# Side-chain replacements in a nanobody against an EthD domain-containing protein

How can a binder grip a surface where small side chains leave much of the backbone exposed? This site on an EthD domain-containing protein combines a helical stretch, a polar loop and part of a strand, so a binder must accommodate both nonpolar atoms and groups that would otherwise hydrogen-bond to water. The binder here is a nanobody of 124 residues, whose variable loops are CDR1, CDR2 and CDR3. All structures and binding outcomes below are computed predictions, and none comes from an experiment.

Target sequence: MTVNATVLYPTEADATFDLDYYLKTHMPLVSKNWSKYGLKSWQVIQYQTAPDGSKPYNIGALLTWESADGLKNALAGEEAATVFGDVPNFSNKSPIFIAGDIVGTS

Starting nanobody: EVQLLESGGGEVQPGGSLRLSCAASGFTLDNRVMSWYRQAPGKQREWVSTIFSPFFIRYAESVKGRFTISRDNAKNTLYLQMSSLRAEDTAVYYCARARRGLDYYKSPDDYDVWGQGTLVTVKP

Predicted structure:
């Protein structure tokens, strides 16, 4: 059963985010370190302001995994320290991390 | 000016508890990798625990299940809750901030800001 992990970086008045570093350095680092655990793909989203004027998150990443066990093993491995230790190089805010089964597609 | 200031050390009986605090100034703890180290007399500094984020934390095997690292972003303060203290936990405890470009989180060389330390003495 494939799963999604979603990482969200908040919109805040003092938040900074280096999108070029994220795309060119961080996400390739994530792929390099986590492909052996079944990370299949990622998508990075630069969110728009909603019609109601809200924008709770600025940047998100959607990570697709072959299995829940793969994600679990990636988070338990030593490589996770490299991945999460890189966050200060592109964001001054901690992300939200959520995950779940992909229960439908078109 | 970037500083870390530990407090909360003292004397305690075996089996007792202490909470150490590390107040940060000149930067925000929220996104930074932070650690506790300790140094017993005549020994090298020993890694105790690292917090990368609220959802990703690591502990030295010798303290796992007894110590809890946490932080309060509103107070910009890192904590170490210590319980079931033993004589071998006697040491000066330091908090430290990892440099950007962290190579290995258990290496003291990967930390660019250190506090002055706070002494914890567990009576024999």

Residues are numbered sequentially along each chain, without an antibody numbering scheme. Replacements are always in the binder, and each variant is made from the best design so far.

1. After D30→G/N31→I in CDR1, does predicted binding go down? Yes, it goes down. G30 keeps a backbone hydrogen bond to target S94 but lacks the one made by the aspartate side chain. I31 still rests against target N92 and K93, yet cannot reproduce the asparagine's hydrogen bond to the backbone of target S91. The binder's framework residue R71 also loses its bond to S94. This loop probably prefers polar partners, although the two replacements cannot be judged separately.

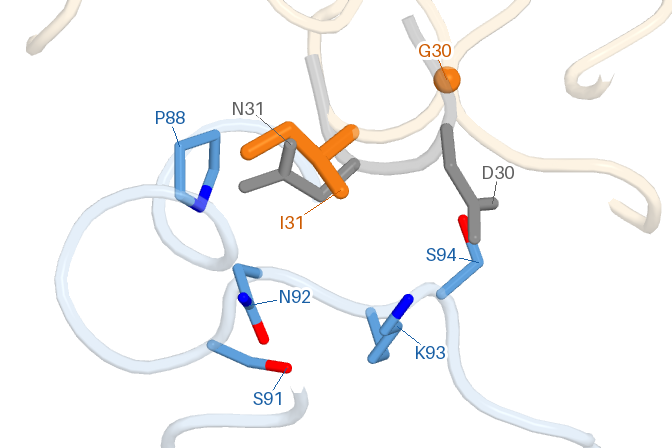
D30→G/N31→I near target P88, S91, N92, K93 and S94, with old side chains gray, new ones orange and target residues blue. These views use one predicted model apiece and draw its polar contacts as dashes; the text counts only contacts that most of the models share.

2. Is R32→I/F56→V predicted to bind better than, worse than or the same as the best design so far? Far worse. In CDR1, R32 grazes target P88, while I32 has no lasting contact. In CDR2, F56 lies against target A80, A81 and F84, and the smaller valine misses A81. Neighbouring contacts rearrange too, with binder F52 leaving target F84. Reduced cover of the helix is a plausible cause, but losing the arginine may also matter.

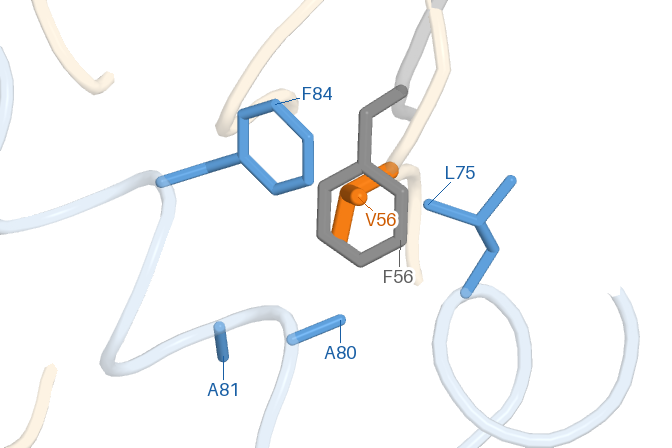
F56→V beside target L75, A80, A81 and F84.

3. What is the impact of Y105→F in CDR3 on binding strength? Predicted strength falls sharply. The tyrosine sits against target A81, and the phenylalanine keeps that contact and adds target G85. The only chemical difference is the missing hydroxyl, which suggests that this group is useful, but the contacts do not explain the loss.

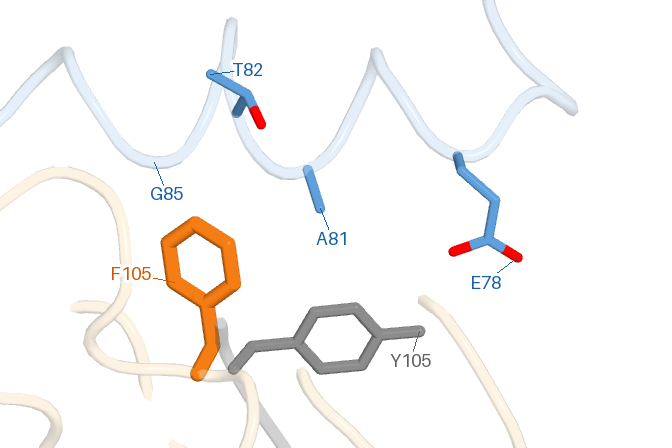
Y105→F with target E78, A81, T82 and G85.

4. Is the nanobody a worse binder after V33→R? Yes, it is predicted to bind far worse. V33, in CDR1, only brushes target G85, and with arginine there the binder cannot be placed reliably on the target. A long, charged side chain may be hard to fit where a compact valine approaches the helix.

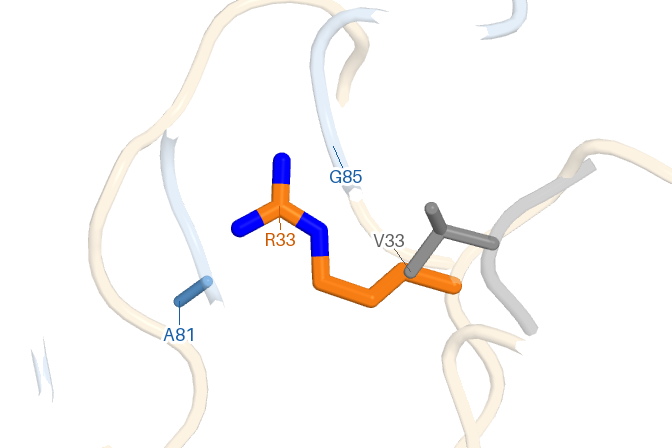
V33→R near target A81 and G85.

5. Does modelled binding drop after L102→Y in CDR3? Yes, it drops steeply. The leucine makes only a glancing contact with target G85, and the tyrosine variant has no dependable bound arrangement. The larger, more rigid ring might crowd the helix or alter the shape of CDR3. Evidently a light contact is no guarantee that a position is free to change.

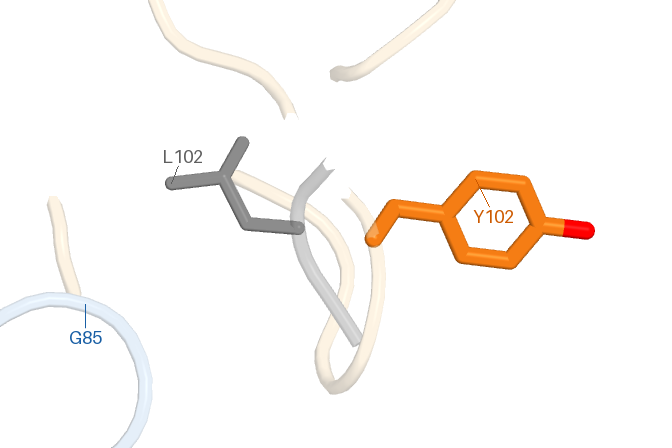
L102→Y next to target G85.

6. Does F56→L/R58→K in CDR2 leave predicted binding better, worse or the same? Worse. L56 keeps target F84 but gives up A80 and A81. R58 hydrogen-bonds to the backbone of target A76 and G77, whereas K58 reaches only A76. Binder N31 gains a contact with target P88. Both replacements preserve the general character of the side chain, yet each engages less of the target, and either could account for the decline.

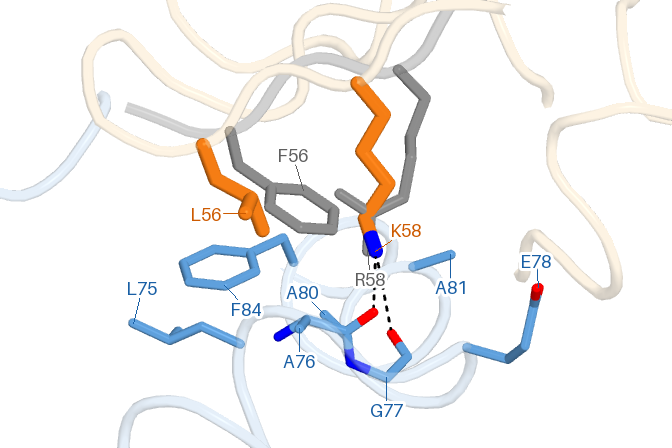
F56→L/R58→K among target L75, A76, G77, E78, A80, A81 and F84.

7. How does F56→A affect binding strength? Computed strength decreases greatly. Alanine removes the ring that covers target A80, A81 and F84, and no trustworthy placement of the binder remains. Because this replacement comes alone, it points to F56 as an important part of the interface, probably through burial of nonpolar surface. The starting nanobody is still the best design so far.

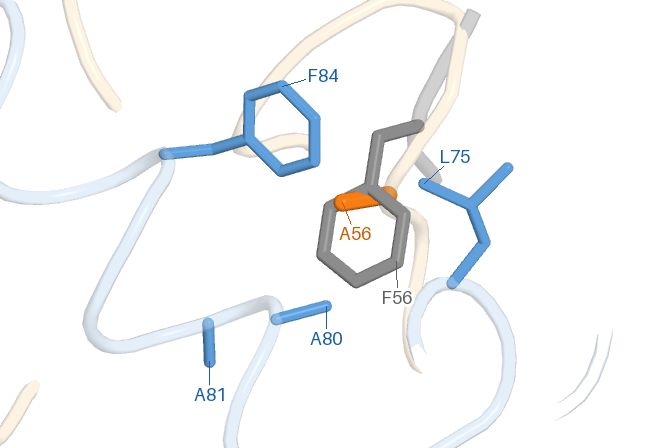
F56→A facing target L75, A80, A81 and F84.

8. Is R58→Q/R100→P a worse binder than the best design so far? No, it is predicted to bind better, and both replacements are carried forward. Q58 gives up the arginine's hydrogen bonds to target A76 and G77 and only skims A81. In CDR3, P100 stays against target P88 but loses the arginine's bond to its backbone. New hydrogen bonds appear further along CDR3: G101 pairs backbone to backbone with target G85, D103 bonds to target T82, and Y105 bonds to the G85 backbone. Proline restricts backbone rotation and may hold the loop in a suitable shape, although its effect is not separated from that of Q58.

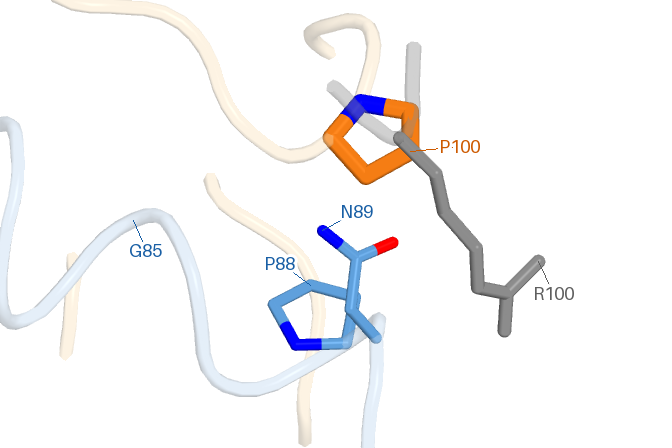
R100→P beside target G85, P88 and N89.

9. After F56→D, does predicted binding go down? Yes, by a wide margin. The phenylalanine covers target A80, A81 and F84, while the aspartate variant finds no convincing position on the target. Burying a carboxylate there would strip away its water without offering a charged partner, so this result also fits a need for a large nonpolar side chain.

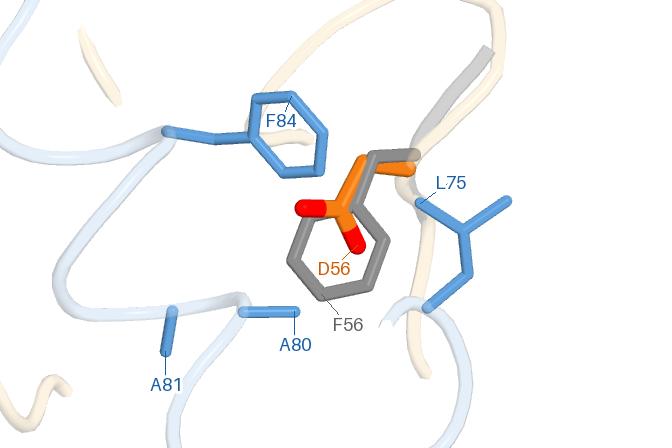
F56→D, laid onto the earlier design's pose, with target L75, A80, A81 and F84.

10. Is V33→I better, worse or the same for binding? Far worse, according to the prediction. Valine only brushes target G85, whereas isoleucine presses against both G85 and P88, so the contacts alone do not explain the loss. Since arginine also fares badly here, a reasonable inference is that the space is tight and even an extra carbon disturbs the fit.

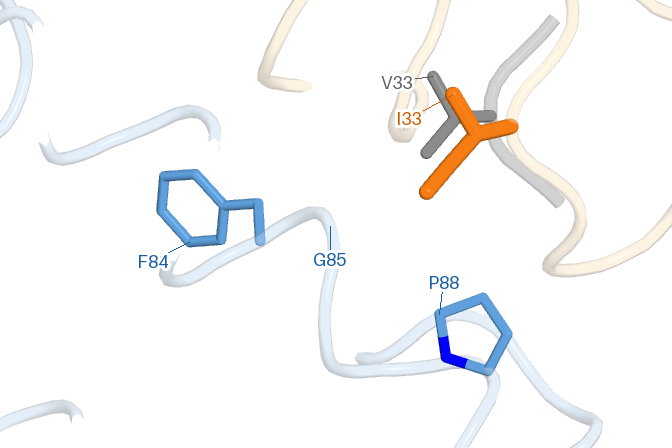
V33→I near target F84, G85 and P88.

11. What does F52→N in CDR2 do to binding strength? Expected strength decreases sharply. F52 lies across target A81, F84 and G85, and with asparagine the bound arrangement becomes uncertain. Alanine and glycine leave room on a helix for a broad ring to approach, and a small polar amide is probably a poor substitute for it.

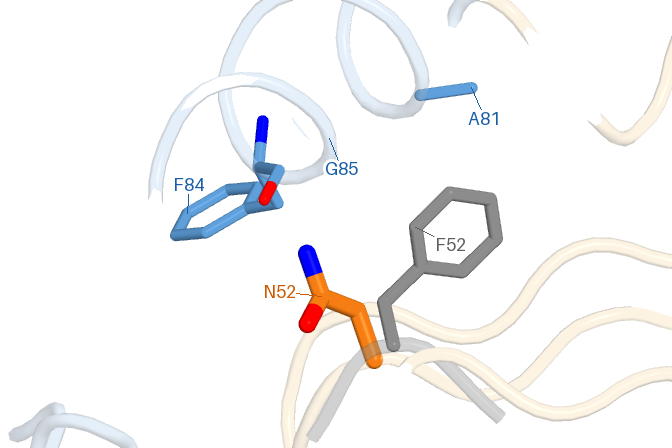
F52→N facing target A81, F84 and G85.

12. Does G101→N/L102→T in CDR3 make a worse binder? Yes, a much worse one in the prediction. N101 hydrogen-bonds to target N89, but the glycine's backbone bond to target G85 is gone. T102 loses the leucine's faint contacts with target A81 and T82, and binder P100 comes away from target P88. Glycine may permit a close approach or a backbone turn that asparagine disfavors, though the threonine could share responsibility.

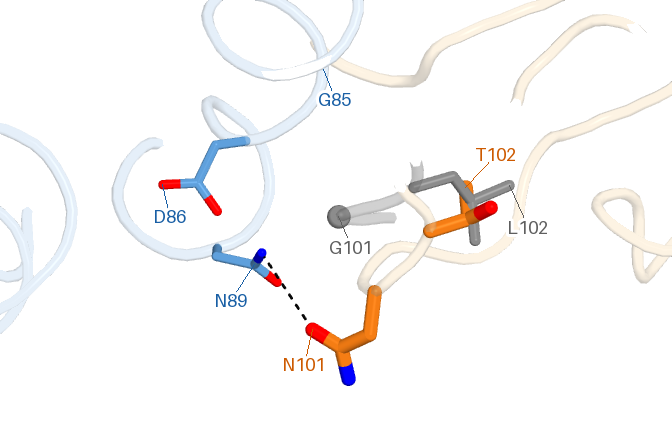
G101→N/L102→T with target G85, D86 and N89.

13. Is Q58→R/L102→V better than, worse than or the same as the best design so far? Predicted binding is about the same, and neither replacement is kept. Where glutamine skims target A81, the restored arginine hydrogen-bonds to the backbone of target L75, A76 and G77 and leans on A76. V102, like leucine, touches the helix only lightly. Meanwhile binder F52 trades target A81 and G85 for V87 and P95. The added hydrogen bonds bring no net benefit, perhaps because other changes offset them.

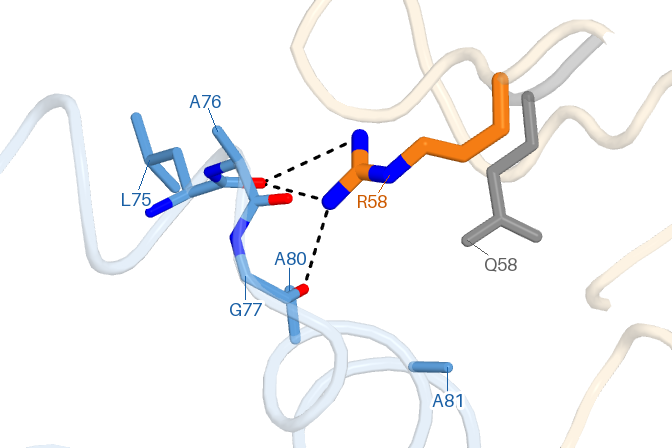
Q58→R beside target L75, A76, G77, A80 and A81.

14. Does computed binding fall after G101→D/D103→A? Yes, it falls a long way. D101 loses the backbone bond to target G85 and merely grazes N89, while A103 cannot make the aspartate's bond to target T82. The binder shifts, with its P100 leaving target P88 and its Y105 leaving G85. Neither replacement is tested alone, but the spreading losses suggest that the CDR3 contacts depend on one another.

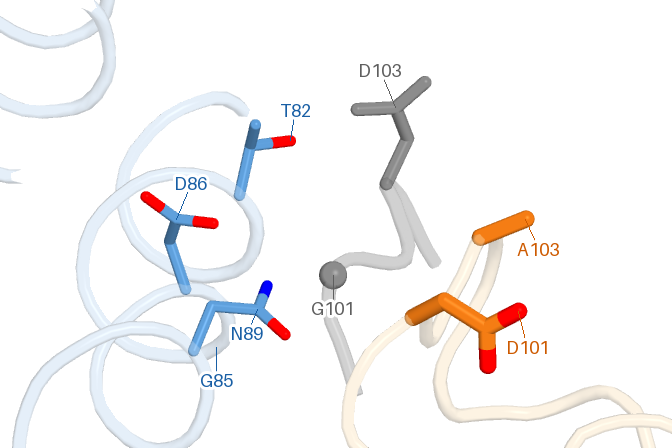
G101→D/D103→A near target T82, G85, D86 and N89.

15. What is the effect of S53→L in CDR2 on binding strength? Predicted strength increases, and L53 is carried forward with Q58 and P100. The serine has no lasting contact with the target, whereas leucine reaches target F84, V87, S94 and P95. Binder N31 also gains target P88, although binder R71 loses its hydrogen bond to S94. Leucine appears to fill a largely nonpolar hollow between the helix and the loop, which would outweigh the lost bond.

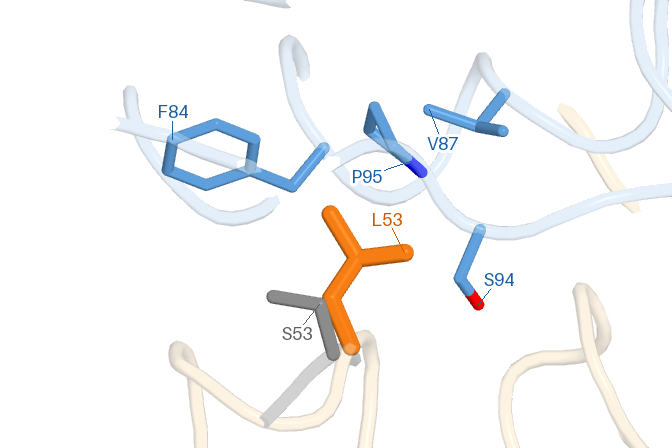
S53→L among target F84, V87, S94 and P95.

16. Is the nanobody a worse binder after R32→Y in CDR1? Yes, it is modelled as far worse. Both arginine and tyrosine rest against target P88, so the differences lie elsewhere. Binder D30 loses its bond to the backbone of target S94, and binder N31 loses contact with target P88 and N92, while binder Y105 gains target E78. The rigid ring may push its CDR1 neighbours out of position.

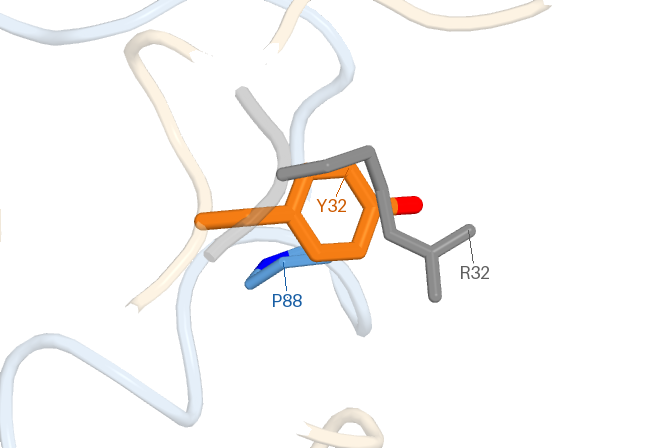
R32→Y next to target P88.

17. With F52→L, is predicted binding better, worse or the same? Far worse. The phenylalanine spans target A81, F84 and G85, but the leucine variant has no reliable bound structure. Taken with the asparagine result, this suggests that nonpolar character is not enough and that the size and flatness of the ring matter.

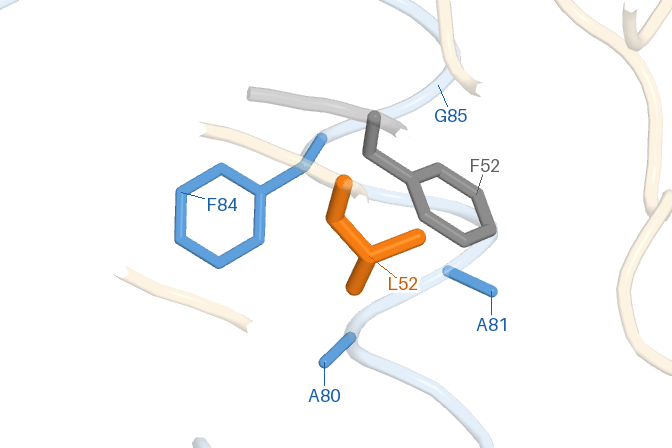
F52→L facing target A80, A81, F84 and G85.

18. How does F56→L/Y104→S change binding strength? Predicted strength decreases. L56 touches target A80 and F84 but misses A81. Binder F52 also loses target F84, and binder F55 loses target P95. Position 104, in CDR3, has no steady contact as either tyrosine or serine. The loss of F56 is the likelier cause, in keeping with the other variants there, but an indirect effect of S104 is possible.

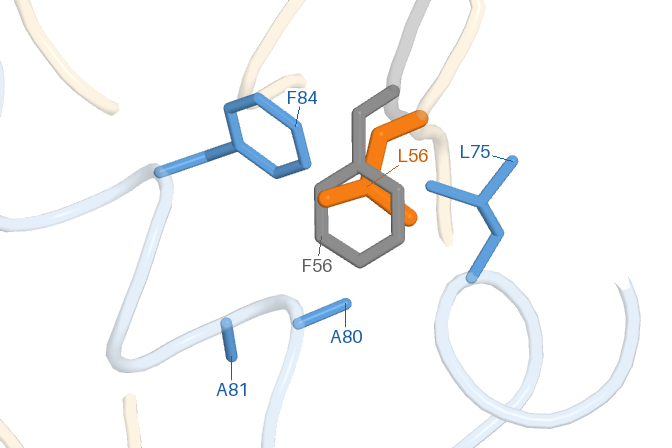
F56→L beside target L75, A80, A81 and F84.

The best design overall is variant 15, which carries S53→L/R58→Q/R100→P. It is predicted to bind far better than the starting nanobody, and its interface is modelled with confidence.

Final sequence: EVQLLESGGGEVQPGGSLRLSCAASGFTLDNRVMSWYRQAPGKQREWVSTIFLPFFIQYAESVKGRFTISRDNAKNTLYLQMSSLRAEDTAVYYCARARPGLDYYKSPDDYDVWGQGTLVTVKP

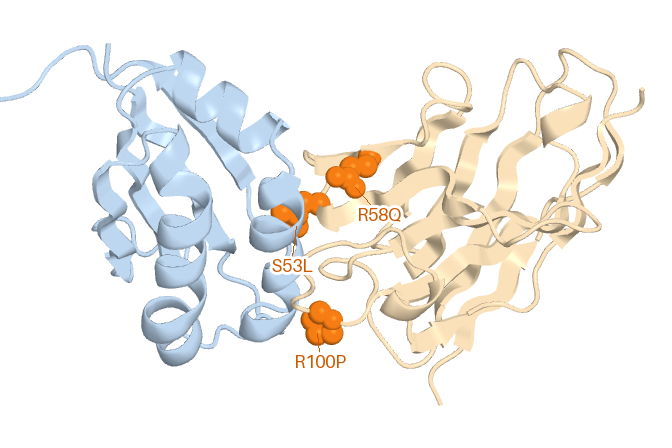
The whole final complex, with the target pale blue, the binder pale orange and the side chains that differ from the start as orange spheres.

What does this target want from a binder? The predictions favor a nonpolar CDR2 gathered around target F84. Binder F52 and F56 lay aromatic rings over the small residues of the helix, L53 fills the space toward target V87 and P95, and F55, which is never varied, reaches target P95 and F97.

Around this core, the predictions favor hydrogen bonds, many of them to the target's backbone. In CDR1, polar D30 and N31 engage target S94 and S91, with R32 beside target P88. In CDR3, P100 meets target P88, G101 and Y105 bond to target G85, and D103 bonds to target T82. Binder position 58 seems less demanding, since glutamine and arginine appear in comparable designs.

The predictions disfavor smaller or polar side chains at binder positions 52 and 56, extra bulk at 33, tyrosine at 32 or 102, and removal of the Y105 hydroxyl. Variants that replace G101 or the D30 and N31 pair also lose ground, though these changes are only seen in combination. Added contact alone does not ensure better predicted binding, as the side chain must also suit the space available.